Side-chain changes in a minibinder against a DUF488 protein

The target is a bacterial DUF488 domain-containing protein.

Target sequence: MIRIKRLYDPAGEEDGYRILVDRLWPRGISKESARIDLWMKEIAPSADLRKWFCHDTAKWEEFTRHYTLELSEKREKLMEIKRLEREHQSVTLLYASKDTVHNQAQVLWQVLTEMAE

Starting binder sequence: SKKKTEEEQLSEFGANLLRALVRITFQLLAAKIKDKSEKKQRKGLRKFAKSLLKYYTTKAMRRVIKRLKKKIKEPESRRIFLLFAEEFKKEAGQ

Predicted structure:
Amino acid sequence: MIRIKRLYDPAGEEDGYRILVDRLWPRGISKESARIDLWMKEIAPSADLRKWFCHDTAKWEEFTRHYTLELSEKREKLMEIKRLEREHQSVTLLYASKDTVHNQAQVLWQVLTEMAE
Amino acid sequence: SKKKTEEEQLSEFGANLLRALVRITFQLLAAKIKDKSEKKQRKGLRKFAKSLLKYYTTKAMRRVIKRLKKKIKEPESRRIFLLFAEEFKKEAGQ
């Protein structure tokens, strides 16, 4: 099972292995209090892509295409997430953005899910 | 980013990743163009095919397209995917 949860929402036992997929560490969160098992900043969108997107939902389609292309170059990290899912039965992708629909974790989840098909 | 080798693209993992890339980006494009004329649909699909050929070989793409033809069942999505397959073939010089 691969899940998505906003980092600031409460952690639960069902979350399993909790992976932060933001490039930057979220404000107001200590590593000790965050219940983050792995900060995989390498899987996050490139700095250039993030700055270009800048939360502009009109760019969502283009962002999704570009980020999916970036993910196609990150085989080792995608394999690591799939291994952690097998090992822990559940992985939760954590993101900090307030936009629960148009964020990078949604795209990453789609890629991981489609690869299993 | 660098073009993957044909061997990597044809591996089980590489093929699964390419299939995910193509399906996800196709679904977004298809939703955007579903209400446009076939001529406008083909123009968008040709542009998509060109972008894929910058990164992937025709052999790897042919295998992915063959598999997605079997998986895409919803009639309108399937119709547009078959148009994509046609435009891809033209761009690949087949």
């Amino acid at each position: 099972m691969i899940r998505i949860k906003r980092l600031y929402d409460p952690a639960g036992e069902e979350d399993g292995y909790r992976i932060l997929v933001d490039r930057l560490w979220p404000r107001g969160i200590s590593k000790e209090s965050a219940r983050i098992d792995l900060w995989m900043k390498e899987i996050a969108p490139s700095a250039d892509l993030r700055k270009w997107f800048c939360h502009d939902t009109a760019k969502w389609e283009e962002f999704t295409r570009h980020y999916t292309l970036e993910l196609s170059e990150k085989r080792e990290k995608l394999m690591e997430i799939k291994r952690l899912e097998r090992e822990h039965q559940s992985v939760t992708l954590l993101y900090a953005s307030k936009d629960t629909v148009h964020n990078q974790a949604q795209v990453l989840w789609q890629v991981l899910t489609e690869m299993a098909e | 980013s660098k073009k993957k080798t044909e061997e990597e693209q044809l591996s089980e993992f590489g093929a699964n990743l390419l299939r995910a890339l193509v399906r996800i980006t196709f679904q977004l494009l298809a939703a955007k163009i579903k209400d446009k004329s076939e001529k406008k649909q083909r123009k968008g699909l040709r542009k998509f095919a060109k972008s894929l050929l910058k990164y992937y070989t025709t052999k790897a793409m042919r295998r992915v397209i063959k598999r997605l033809k079997k998986k895409i069942k919803e009639p309108e999505s399937r119709r547009i995917f078959l148009l994509f397959a046609e435009e891809f073939k033209k761009e690949a010089g087949q």

All structures and binding effects described here are predicted by computation, and none has been measured.

Round 1 makes two changes, Ile24Val and Tyr55Ile, in the starting binder. For predicted binding, the pair is severely detrimental. Beforehand, binder Ile24 rests against the target's Gln110, Val111 and Glu114, and binder Tyr55 against target Leu69. Both replacements are smaller, and the variant cannot be placed reliably on the target. Lost packing is a plausible cause, but the two effects cannot be separated. The starting binder remains the template, meaning the best design so far, on which the next change is made.

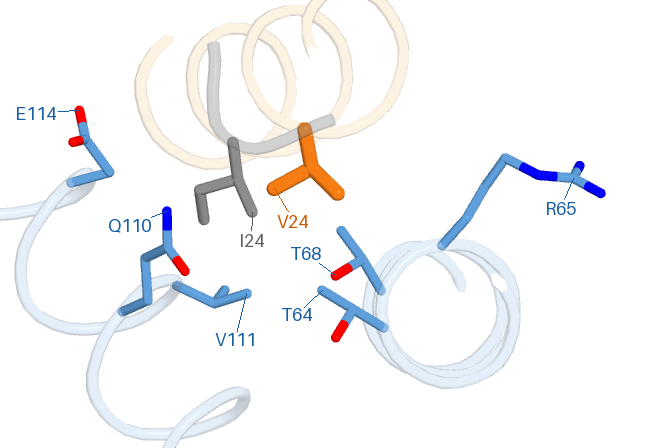
Ile24Val near target Thr64, Arg65, Thr68, Gln110, Val111 and Glu114, with the old side chain gray, the new one orange and target residues blue. Here and below, any dashes link polar atoms that lie close in one sampled model; the text follows the consensus of the predictions, so the two can differ.

Round 2 tests Leu21His. The variant is predicted to associate with the target far more readily than the template does. Leu21, in the binder's second helix, lies against target Thr68 and Leu69, whereas histidine meets Thr64 and Arg65, a turn earlier on the same target helix. A polar ring may suit these polar neighbors better.

The whole binder also shifts, so the gain need not be local. Binder Lys4 now reaches target Leu69 and hydrogen bonds to target Ser72, which binder Phe13 also meets. In exchange, binder Ser1, Phe13 and Leu17 stop packing against target Glu73, Met79 and Leu78, respectively. This variant becomes the template.

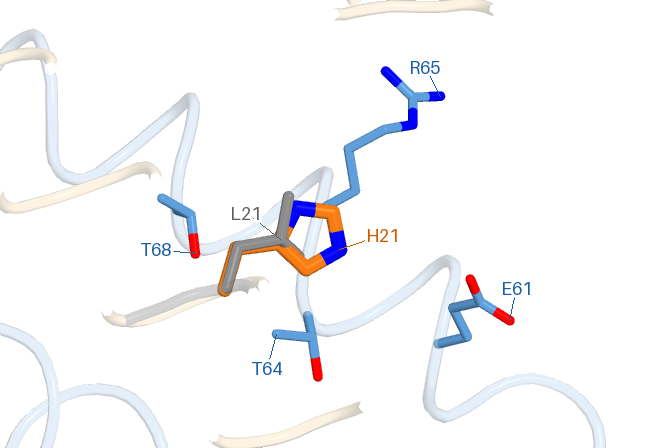
Leu21His, with the old binder laid onto the new pose, near target Glu61, Thr64, Arg65 and Thr68.

Round 3 introduces Lys3Gln, which ties with the template on predicted affinity. Position 3 lies in the binder's N-terminal loop, where neither lysine nor glutamine keeps hold of the target. Its positive charge appears dispensable, and the template stands.

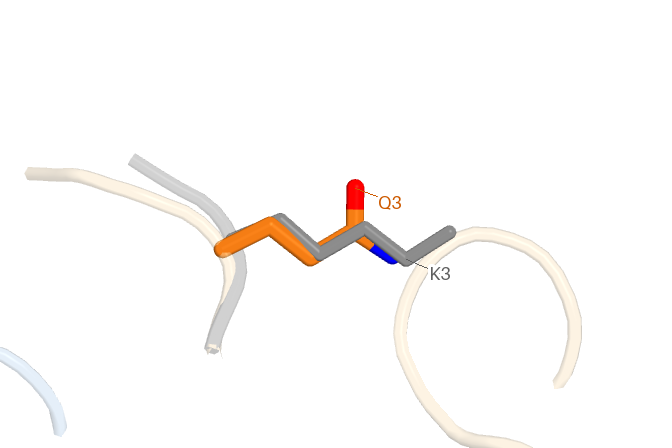
Lys3Gln, with no target residue close enough to draw.

In round 4 the change is Lys4Leu. Carrying it, the binder is expected to bind much more strongly than the template. The loop lysine touches target Leu69, hydrogen bonds to target Ser72 and forms a salt bridge with target Glu73. Leucine keeps only the Leu69 contact. Exposed polar interactions often yield little net energy because water competes for both partners, so a nonpolar side chain against Leu69 may be worth more, although the contacts alone do not explain so large a gain. Leu4 is carried forward.

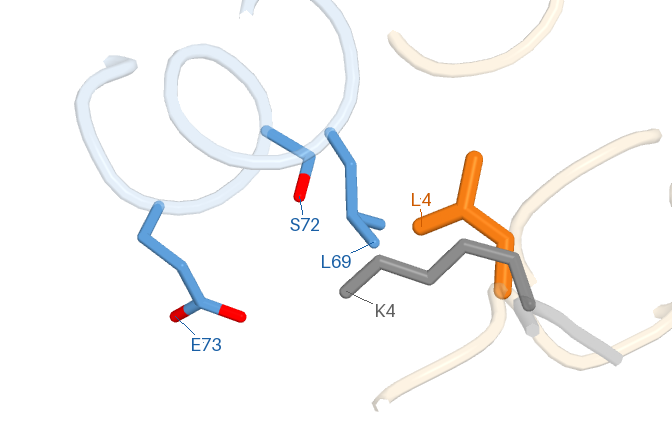
Lys4Leu beside target Leu69, Ser72 and Glu73.

Round 5 combines Ile24Val and Leu28Ser, both in the second helix. Computed affinity rises relative to the template. Binder Ile24 sits against target Thr64, Val107 and Gln110, and valine keeps these partners while adding target Trp60. Binder Leu28 leans on that same tryptophan, whereas serine only grazes it and target His102. Binder His21 also gains contact with target Thr68.

Smaller side chains may let the helix settle more snugly, though neither change can take the credit alone. Valine is evidently acceptable at position 24 here, which casts suspicion on Tyr55Ile in round 1, although the pose was different then. Both changes enter the template.

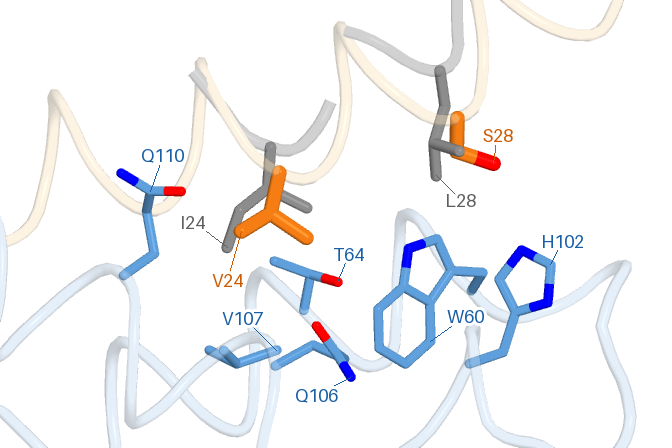
Ile24Val and Leu28Ser among target Trp60, Thr64, His102, Gln106, Val107 and Gln110.

Round 6 applies Lys3Gln to this template, and the prediction puts the two on par. Lysine has no lasting partner on the target, and glutamine merely brushes target Leu69, presumably too lightly to matter. The change is set aside.

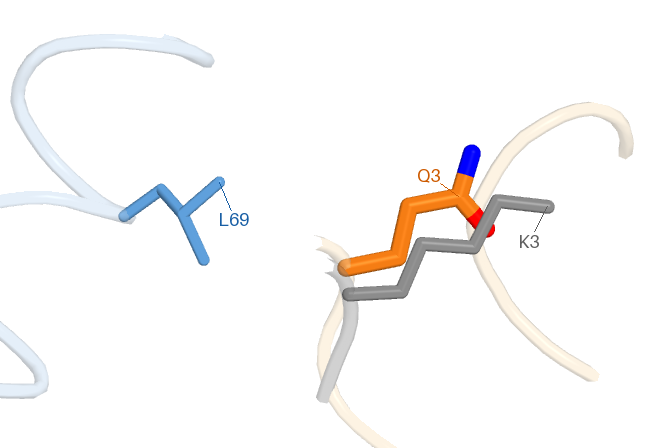
Lys3Gln near target Leu69.

Round 7 tests Glu12Gln, which is neutral for modelled binding. Although position 12 belongs to the binder's second helix, neither the acid nor the amide engages the target steadily, so removing the charge breaks no evident interaction. The template keeps Glu12.

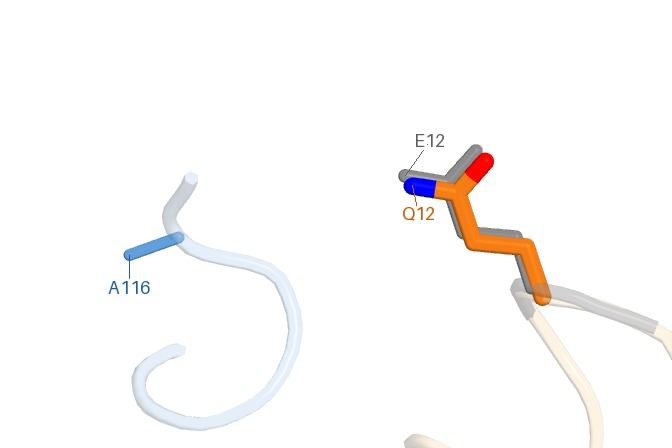
Glu12Gln near target Ala116.

Round 8 pairs Asn16Leu with Arg23Tyr in the second helix. The variant is predicted to associate less readily than the template. Leucine preserves the asparagine's contacts with target Glu114 and Met115. Tyrosine, like the arginine, lies against target Gln110, but it cannot form the salt bridge to target Glu114. Binder Phe13 also parts from target Met115. A rigid aromatic ring may fit this polar patch less well than a flexible, charged chain, but the paired changes leave the cause open. Neither is kept.

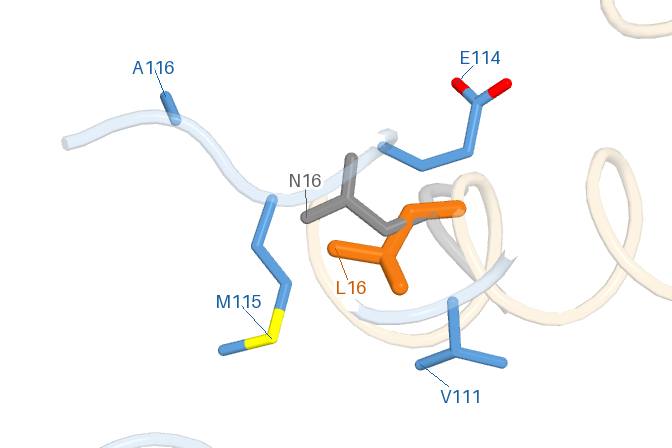
Asn16Leu near target Val111, Glu114, Met115 and Ala116.

Round 9 makes Asn16Val alone, and the variant ties with the template on computed affinity. Valine retains target Glu114 and Met115 as neighbors and adds Val111, while binder Phe13 again loses target Met115. That loss can therefore occur without a net penalty, which points tentatively to Arg23Tyr as the cause in round 8. The template is unchanged.

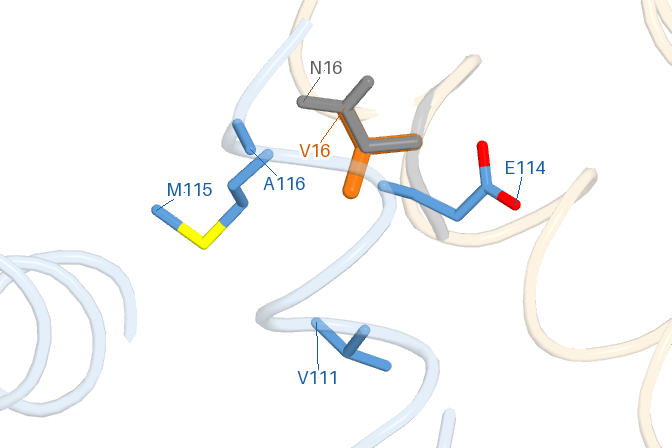
Asn16Val near target Val111, Glu114, Met115 and Ala116.

Round 10 combines Lys3Gln and Lys89Glu. With both, the binder is expected to bind much as the template does. Binder Gln3 again just skims target Leu69, and position 89, in the binder's fifth helix, makes no sustained contact with either charge. Reducing positive charge at these sites seems to matter little, and neither change is adopted.

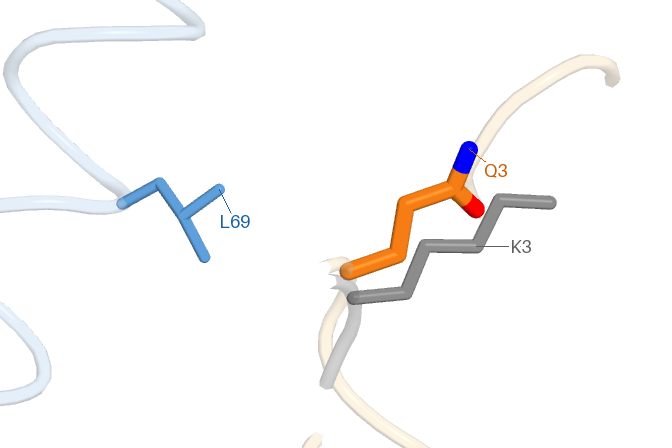
Lys3Gln beside target Leu69.

Round 11 introduces Ala15Leu and Leu18Ile, and predicted affinity stays level. One change adds bulk and the other moves a branch point closer to the backbone. Both lie in the second helix, but neither position holds a contact with the target before or after, which probably explains the tolerance. The template stays.

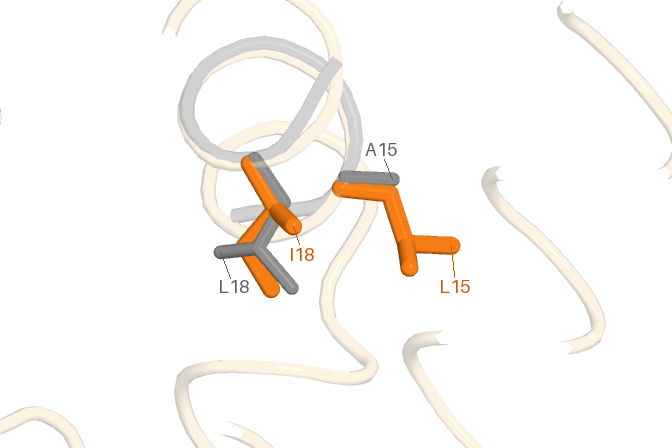
Ala15Leu and Leu18Ile, with no target residue close enough to draw.

Round 12 tests Lys2Ile, giving a binder modelled as on par with the template. The loop lysine forms a salt bridge with target Glu73, whereas isoleucine settles against target Leu69. Elsewhere, binder Lys71 gains contact with target Glu117. The new packing may roughly repay the lost charge pair. Lys2 is retained.

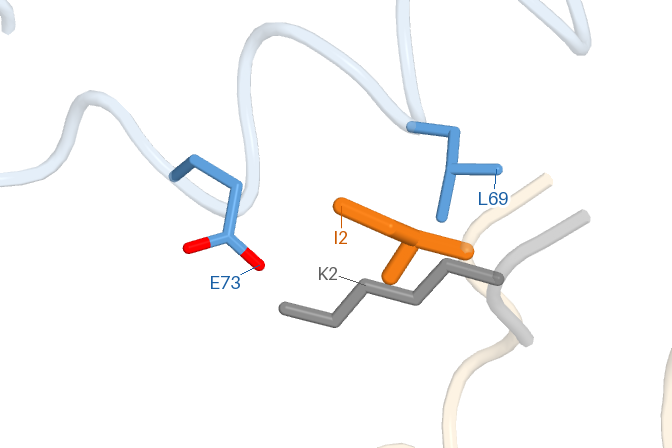
Lys2Ile near target Leu69 and Glu73.

In round 13 the change is Ala20Gln. For predicted binding, it is strongly detrimental. Binder Ala20 places its methyl group against target Gln110 and Val111, where the second helix meets a target helix. With glutamine, no dependable bound arrangement emerges. The likely reason is that a longer, polar side chain finds no room there and pushes the helices apart. The template keeps alanine.

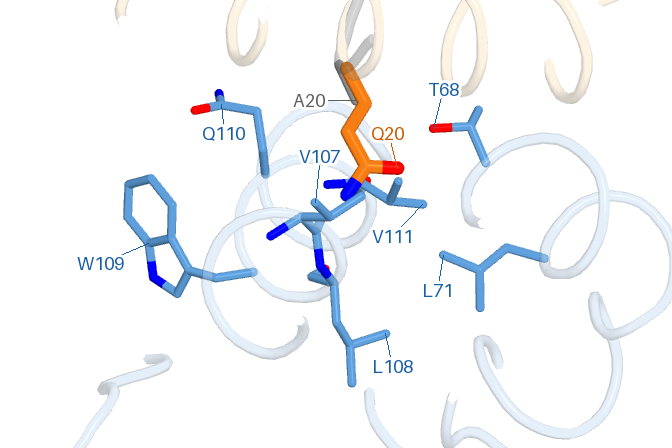
Ala20Gln, laid onto the earlier design's pose, among target Thr68, Leu71, Val107, Leu108, Trp109, Gln110 and Val111.

Round 14 combines Arg19Glu and Tyr55Ser. The variant is expected to associate far less readily than the template. Binder Arg19 lies along target Glu114, pairs with its charge and hydrogen bonds to its backbone. Tyr55, in the binder's third helix, rests on target Arg65. The variant's placement is too uncertain to assign contacts, but glutamate would plausibly repel Glu114, and serine lacks the ring's broad surface. Either could be responsible. As in round 1, replacing Tyr55 accompanies a large loss without being isolated as its cause. Both changes are dropped.

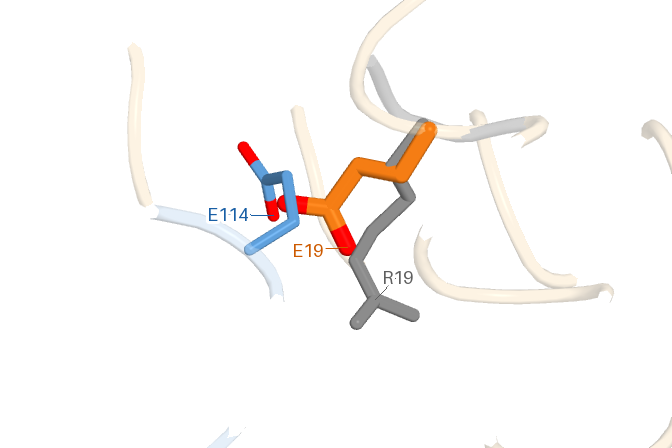
Arg19Glu, laid onto the earlier design's pose, beside target Glu114.

Round 15 makes Ser28Thr, which draws even with the template on modelled affinity. Serine only grazes target Trp60 and His102, while threonine, with its extra methyl group, meets Trp60 more fully. Binder Thr25 meanwhile loses target Thr64, so the effects may cancel. Ser28 remains.

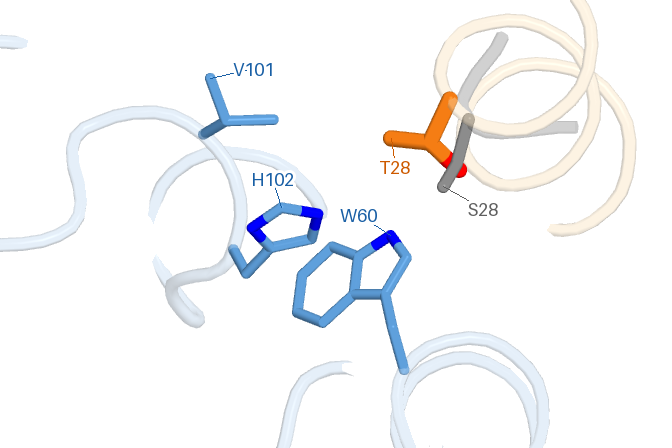
Ser28Thr near target Trp60, Val101 and His102.

Round 16 pairs Asn16Asp with Arg23Lys. Carrying these, the binder is predicted to be about as strong as the template. Aspartate keeps the contacts with target Glu114 and Met115. Lysine stays against target Gln110 but lacks the arginine's salt bridge to target Glu114. That bridge thus appears dispensable, and its loss alone is unlikely to explain round 8. The template stands.

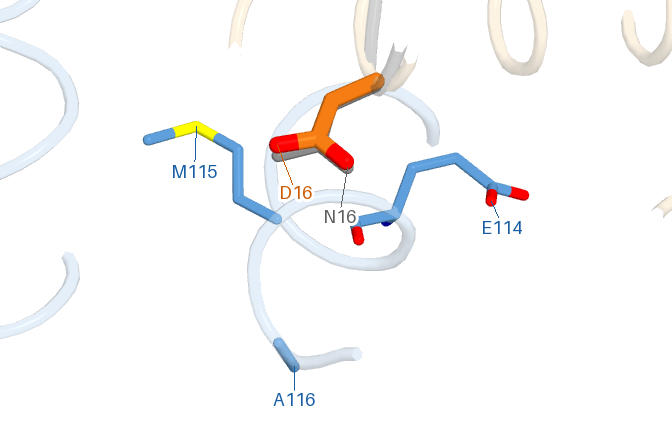
Asn16Asp near target Glu114, Met115 and Ala116.

Round 17 joins Lys3Gln and Ala15Leu, and computed affinity holds level. Binder Gln3 makes only a glancing contact with target Leu69, and binder Leu15, like the alanine it replaces, finds no steady partner. Neither seems to add useful interface, and neither is carried forward.

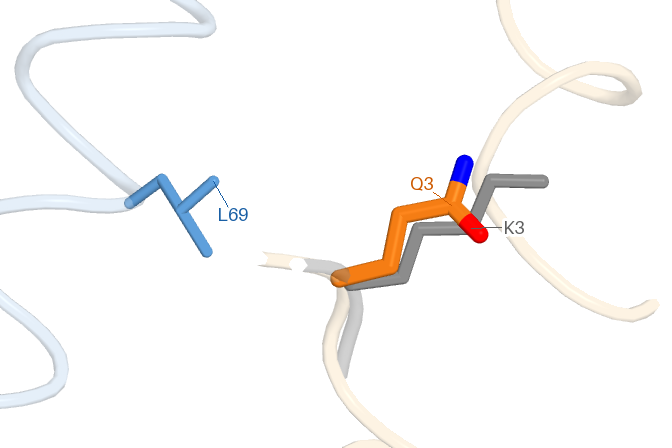
Lys3Gln next to target Leu69.

Round 18 tests Asn16Ile, which is expected to leave the binder on par with the template. Isoleucine contacts target Glu114 and Met115 as asparagine does, while binder Phe13 loses target Met115. Together with the valine and aspartate variants, this suggests that position 16 touches the target without demanding a particular chemistry. Asn16 stays.

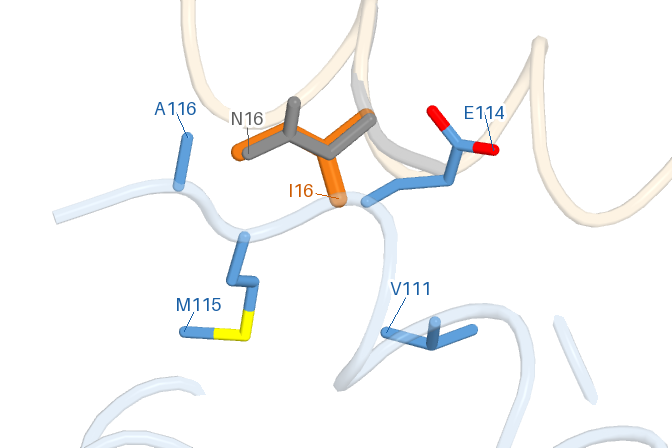
Asn16Ile near target Val111, Glu114, Met115 and Ala116.

Round 19 combines Leu18Ile and Lys89Glu. For predicted binding, the pair is neutral. Neither binder position engages the target steadily with its old or new side chain, in agreement with rounds 10 and 11, and the template is retained.

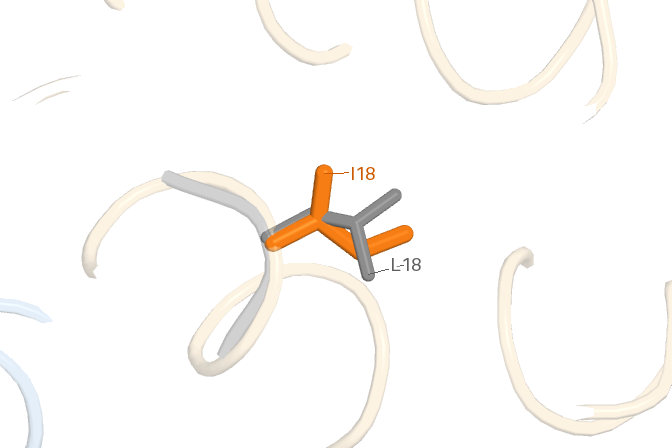
Leu18Ile, with no target residue close enough to draw.

The best design overall is the template from round 5, carrying Lys4Leu, Leu21His, Ile24Val and Leu28Ser. It is predicted to bind far better than the starting binder, and its interface is modelled with confidence.

Final binder sequence: SKKLTEEEQLSEFGANLLRAHVRVTFQSLAAKIKDKSEKKQRKGLRKFAKSLLKYYTTKAMRRVIKRLKKKIKEPESRRIFLLFAEEFKKEAGQ

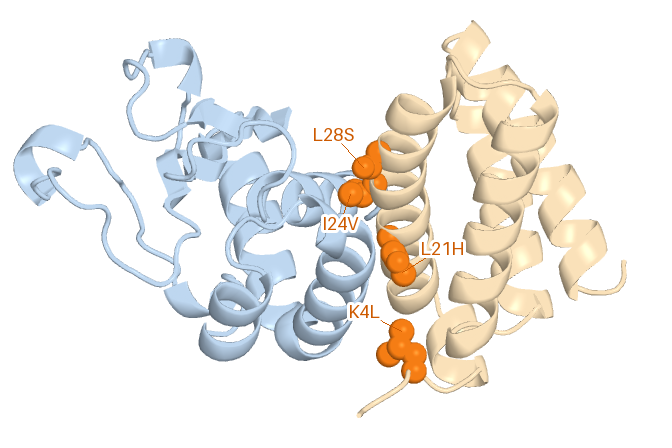
The whole final complex, with the target pale blue, the binder pale orange and the side chains that differ from the start as orange spheres.

Against this target, the predictions favor a binder helix laid closely along the target's helical stretches from Trp60 to Leu78 and from Gln106 to Glu114. The clearest preferences are for histidine over leucine at binder position 21, facing target Thr64, Arg65 and Thr68, and for leucine over lysine at binder loop position 4, facing target Leu69. They also favor compact side chains: alanine at binder position 20, against target Gln110 and Val111, and valine at binder position 24 together with serine or threonine at 28, near target Trp60. Binder Phe13 and Leu17 supply further packing around target Ser72, although neither is varied here.

The predictions support keeping binder Arg19 opposite target Glu114 and the ring of binder Tyr55 against target Arg65, with arginine or lysine at binder position 23, though this evidence comes from paired changes. Binder positions 2, 3, 12, 15, 16, 18 and 89 each accept substitution with little predicted effect. The clearest thing to avoid is a long side chain at position 20, followed with less certainty by an acid at 19, a smaller nonaromatic residue at 55 and an aromatic ring at 23.